# Minibinder design against a four-helix bundle protein

Target sequence: MVKINRFEDLVAWQEARKLTNMVYWSCSGKDLSLENQIKRSAVSVMANIAEGFGRFGLRDSRQFYVTARGSVAETQSHLYVMLDSKYIDEIKFTRLYEQSRSVYKILNGLISQTVKLINRNSNN

Starting binder sequence: MSETEEENKEIVEKLMKKFEEEVDILLEGLKNGELSADEVLDLFVKAMKKFKEATKGKNSKEAEKRFRENQYKVIHIAALYE

The target is a four-helix bundle protein and the binder has 82 residues. Binder helix 3 lies across a largely nonpolar surface that includes the target's Ile4, Phe53, Leu110 and Leu117, while helix 2 meets the target's Lys116 and Arg120. All structures and binding outcomes here are computed, and none comes from an experiment.

Step 1. Let's talk about L41Y, M48G and R68Y, which are predicted to hurt binding badly. Binder Leu41 had rested against target Lys116 and Arg120, and Arg68 against Gly54, but the variant has no reliable placement. Added bulk or a glycine destabilizing helix 2 could be responsible.

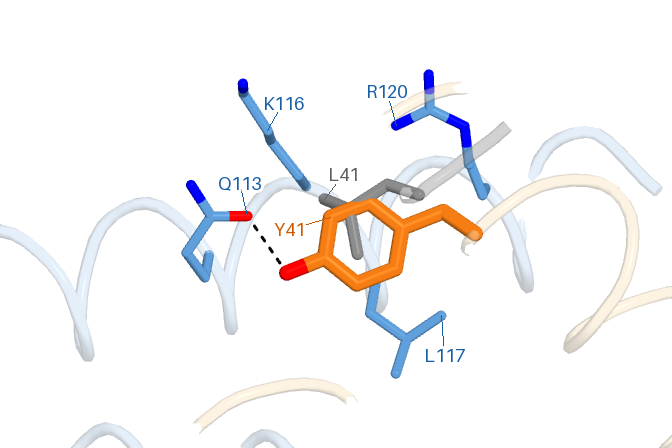
L41Y beside target Gln113, Lys116, Leu117 and Arg120, with the old side chain gray, the new one orange and target residues blue. Here and below, any dashes link polar atoms that lie close in one sampled model; the text goes by what most predictions agree on, which may be fewer bonds.

Step 2. Versus the working design, the M48W, K49R and K73R variant is predicted to bind about equally well. Both arginines keep their charge and their target partners: Arg49 adds a hydrogen bond to Asn124, and Arg73 stays against Ile4. Trp48 finds no lasting contact. The swaps are not kept.

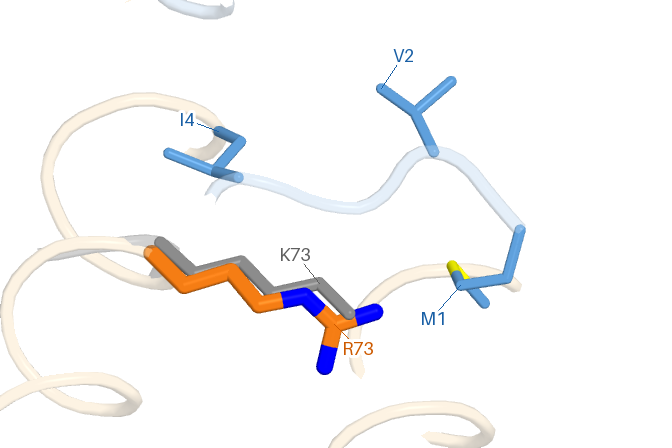
K73R with target Met1, Val2 and Ile4.

Step 3. For predicted binding, E28W, Y72R and E82D are strongly detrimental. Binder Arg72 hydrogen-bonds to the backbone of target Phe53 and Arg55 but gives up tyrosine's contacts with Gly54, Leu58 and Ser61. The shorter Asp82 loses target Gln113, and Trp28 makes no stable contact. Binder Asp38 also loses its salt bridge to Arg120, so the cost may be spread out.

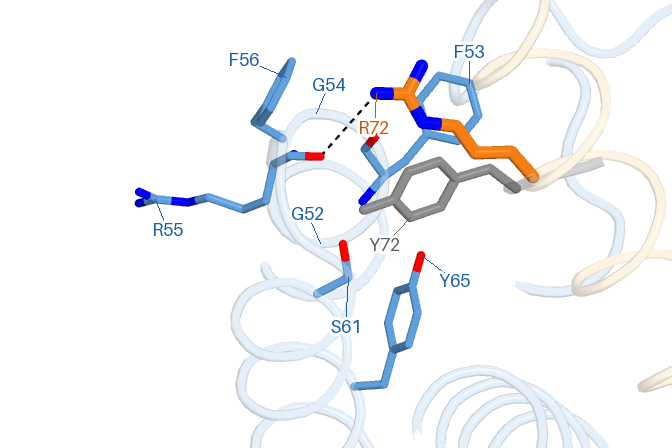
Y72R with target Gly52 through Phe56, Ser61 and Tyr65.

Step 4. D38W, I75S and A79T hurt predicted binding severely. No dependable complex emerges. Binder Asp38 had paired with target Lys116 and Arg120, which tryptophan cannot do electrostatically. Serine lacks the greasy bulk that Ile75 set against target Leu110 and Leu117, and threonine may crowd Ala79's spot at target Gly109.

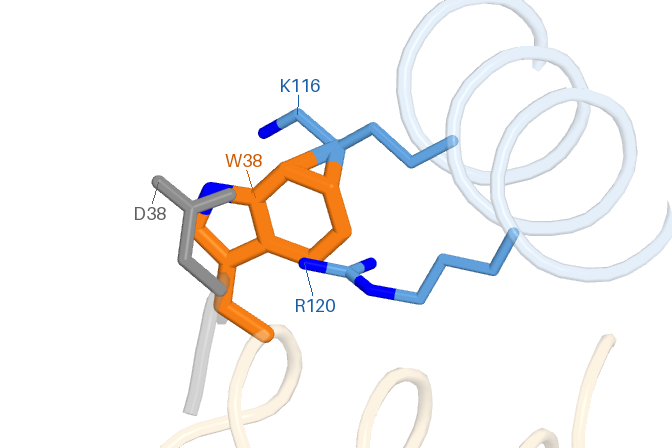
D38W with target Lys116 and Arg120.

Step 5. Versus the working design, the K65N, Q71K and Y72Q variant is the stronger predicted binder. Gln72 keeps target Phe53 and Ser61, gives up Gly54 and Leu58, and adds a hydrogen bond to Tyr65, suggesting that an amide suits these hydroxyls. Asn65 and Lys71 only graze the target. Binder Arg68 now hydrogen-bonds to the Phe53 backbone, and Glu69 meets target Asn5. All three swaps enter the working design.

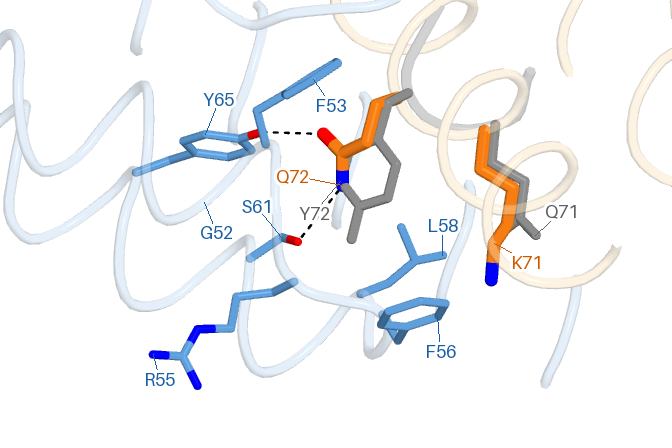
Y72Q and Q71K with target residues including Phe53, Leu58, Ser61 and Tyr65.

Step 6. For predicted binding, K31Q, N65D and A78R are highly detrimental. Binder Lys31 had touched target Val2, and Ala78 had touched Gln113. Arg78 may be repelled by the target's nearby Lys116, but the variant docks too uncertainly to tell.

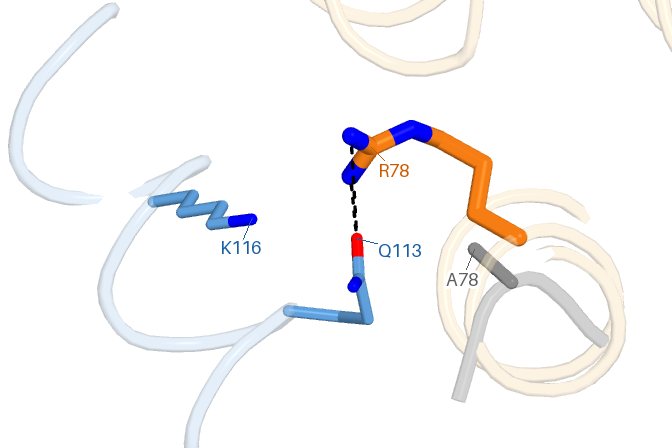
A78R with target Gln113 and Lys116.

Step 7. Now take K49S, R68Y and L80V, which are expected to hurt binding. Binder Tyr68 keeps only target Phe56, losing arginine's backbone hydrogen bond to Phe53 and its contacts with Gly54 and Arg55. Val80 holds target Val11 but falls short of Ile106, and Ser49 loses the hydrogen bond to Asn124. Lost reach is a plausible common cause.

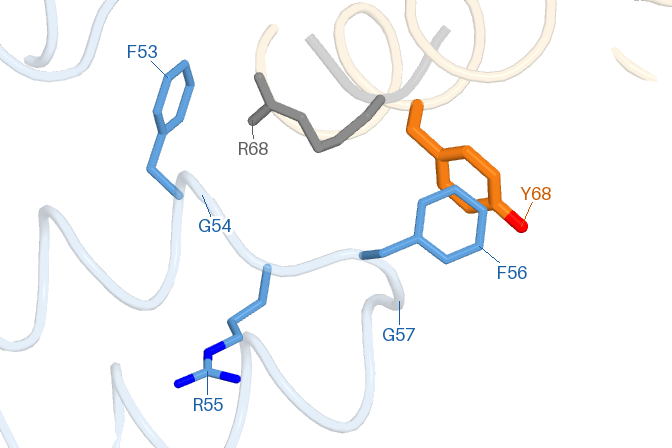
R68Y with target Phe53 through Gly57.

Step 8. Versus the working design, the D42L, F44Y and K49R variant is predicted to bind far more weakly. Uncharged Leu42 cannot keep aspartate's salt bridge to target Arg120. Tyr44 still meets target Leu117, though its hydroxyl may fit poorly there. Arg49 hydrogen-bonds to the Arg120 backbone and was tolerated in step 2, making it the least likely cause.

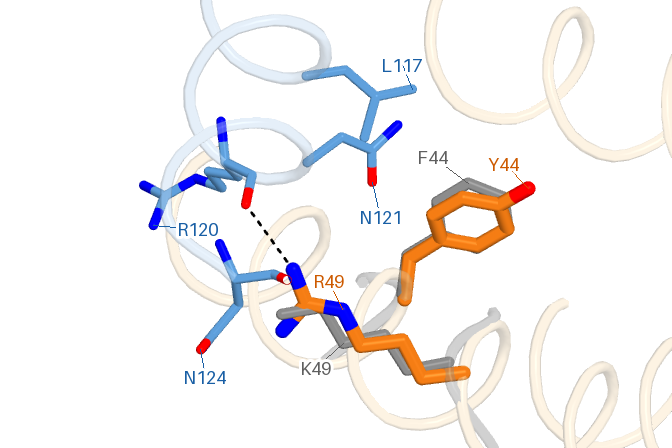
K49R and F44Y with target Leu117, Arg120, Asn121 and Asn124.

Step 9. For computed binding, D42L, K73H and E82Q are very detrimental. The salt bridge from binder position 42 to target Arg120 disappears again. Gln82 keeps a hydrogen bond to Gln113 but loses Ser112 and the Lys116 salt bridge. His73 moves its backbone hydrogen bond from target Val2 to Ile4. Removing acids opposite a basic patch probably explains much of the drop.

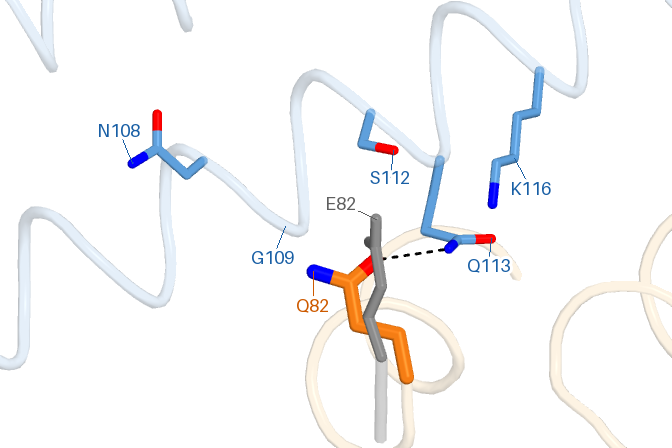
E82Q with target Asn108, Gly109, Ser112, Gln113 and Lys116.

Step 10. E64F, A79L and E82M are predicted to hurt binding greatly. The model cannot settle on a bound position. Binder Ala79 had fitted against target Gly109 and Leu110, where leucine may be too large, and methionine cannot reproduce Glu82's polar contacts. Glu64 had only brushed target Phe56.

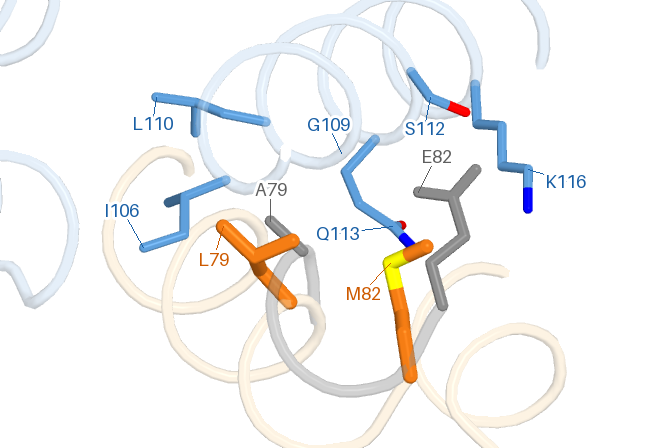
E82M and A79L with target Ile106, Gly109, Leu110, Ser112, Gln113 and Lys116.

Step 11. Versus the working design, the I77V, A78L and E82D variant is a roughly equal predicted binder. Val77 loses target Val2 and just skims Ile4, while Leu78 stays against Gln113. Asp82 keeps Ser112 and meets Gly109 but loses Gln113 and the Lys116 salt bridge, so that bridge appears dispensable here. Binder Leu41 gains target Leu117, perhaps compensating. The working design stays unchanged.

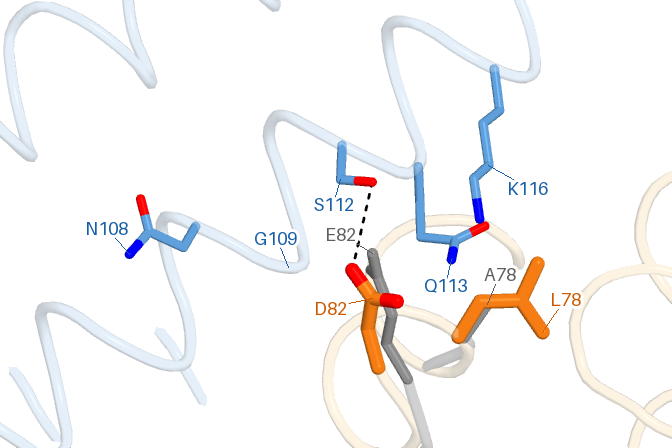
E82D and A78L with target Asn108, Gly109, Ser112, Gln113 and Lys116.

Step 12. For predicted binding, M48Q, E69G and I75L are beneficial. Binder Gln48 trades methionine's contact with target Leu117 for a hydrogen bond to Asn121, and Lys71 settles against Leu58 and Leu117. Leu75, a good helix former, keeps Gln113, Thr114 and Leu117 but loses Leu110. Gly69 gives up Asn5. No single swap can be credited, and all three are carried forward.

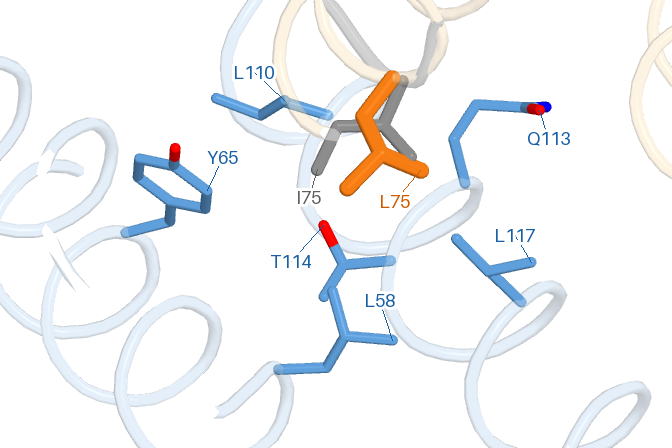
I75L with target Leu58, Tyr65, Leu110, Gln113, Thr114 and Leu117.

Step 13. Consider D24Y, L41Y and K73T, which hurt predicted binding heavily. Binder Tyr24 covers target Met1 and Val2, and Tyr41 adds Leu117 and a hydrogen bond to Gln113. However, Thr73 loses its bond to the Val2 backbone, and helix 2 loses the links from Asp38 to Lys116, Val45 to Arg120 and Gln48 to Asn121. The larger ring at 41 may displace its neighbours.

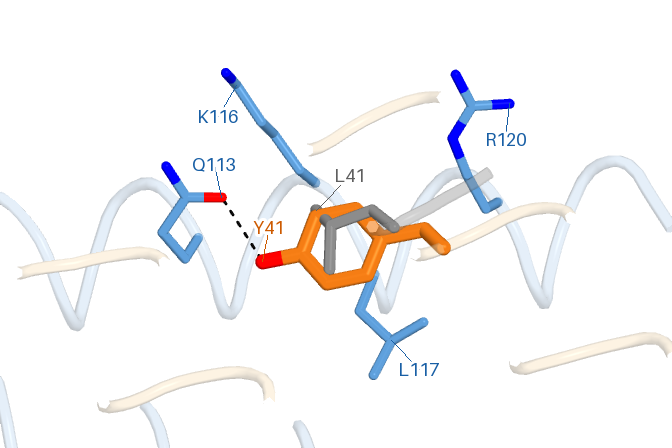
L41Y with target Gln113, Lys116, Leu117 and Arg120.

Step 14. Versus the working design, the L27E, N65M and R68E variant is expected to be the weaker binder. Met65 gains firmer contact with target Phe56, while Glu27 loses a faint one with Val2. Glu68, like tyrosine earlier, retains only Phe56. Its carboxylate cannot donate a hydrogen bond to the Phe53 backbone, which may be the main cost.

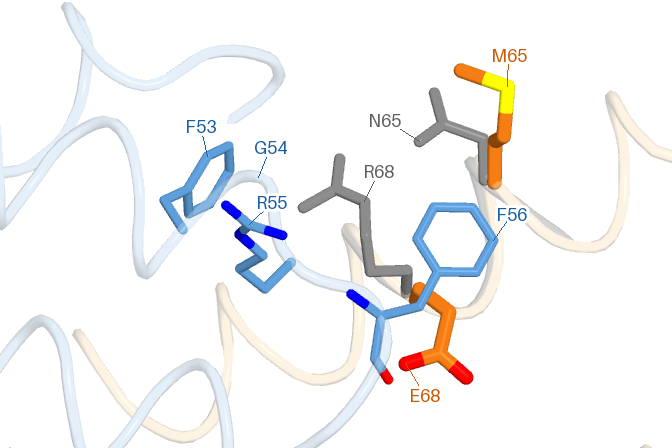
R68E and N65M with target Phe53 through Phe56.

Step 15. For predicted binding, D24F, L75D and I77M are sharply detrimental. No trustworthy pose remains. Binder Asp24 and Ile77 had faced the target's N-terminus. The likelier problem is Asp75, which would bury a charge where leucine met target Thr114 and Leu117.

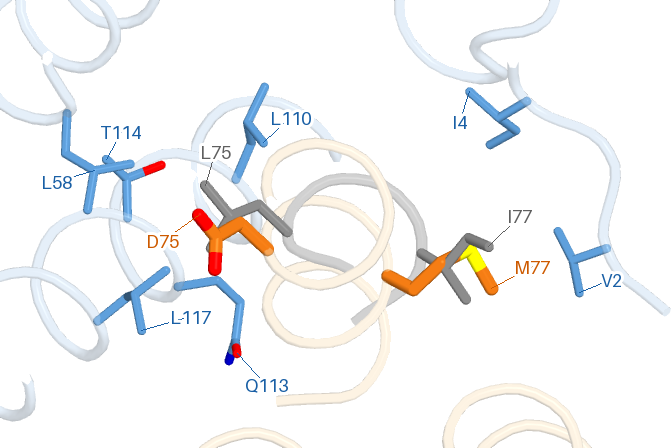
L75D and I77M, overlaid on the earlier design's pose, with target residues including Val2, Ile4, Thr114 and Leu117.

Step 16. F44K, K71Q and L75A are predicted to hurt binding substantially. Binder Ala75 only grazes the surface that leucine covered. Lys44 still touches target Leu117 but brings a charge to this nonpolar spot, and Gln71 trades Leu117 for a hydrogen bond to Asn121. Poorer hydrophobic packing is the likely explanation.

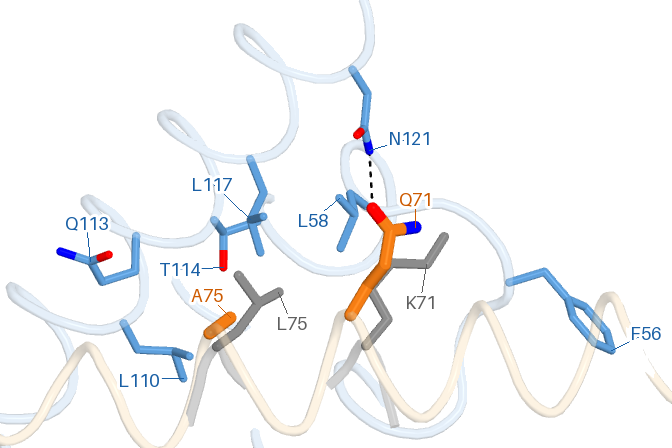
L75A and K71Q with target residues including Leu58, Leu110, Leu117 and Asn121.

The best design comes from step 12 and carries M48Q, K65N, E69G, Q71K, Y72Q and I75L. It is predicted to bind better than the start, with a confidently modelled interface.

Final sequence: MSETEEENKEIVEKLMKKFEEEVDILLEGLKNGELSADEVLDLFVKAQKKFKEATKGKNSKEAENRFRGNKQKVLHIAALYE

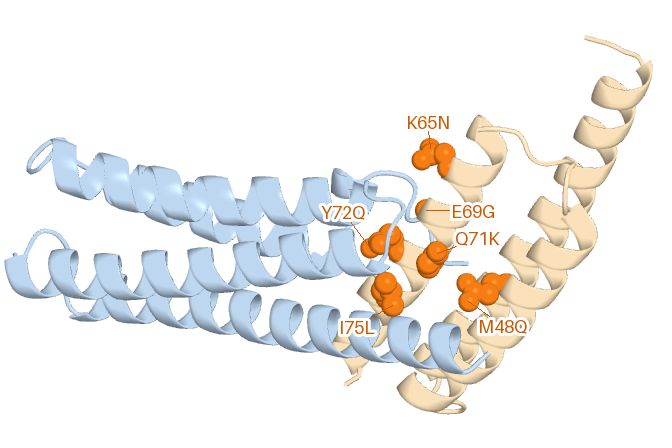
The final complex, with the target pale blue, the binder pale orange and side chains that differ from the start as orange spheres.

Since swaps came in groups, the preferences at each position are inferences. The predictions favor a nonpolar centre: leucine or isoleucine at binder position 75 and Phe44 against target Leu117, small Ala79 against Gly109, and Leu80 reaching Val11 and Ile106. Around it they favor Asp38 and Asp42 opposite target Lys116 and Arg120, and an acid at 82 near Ser112. Hydrogen bonds complete the interface, from binder Arg68 to the Phe53 backbone, Gln72 to Ser61 and Tyr65, and Gln48 to Asn121. The predictions argue against small or polar residues at 75, extra bulk at 41 or 79, replacing Arg68, and removing the acids that face the basic patch.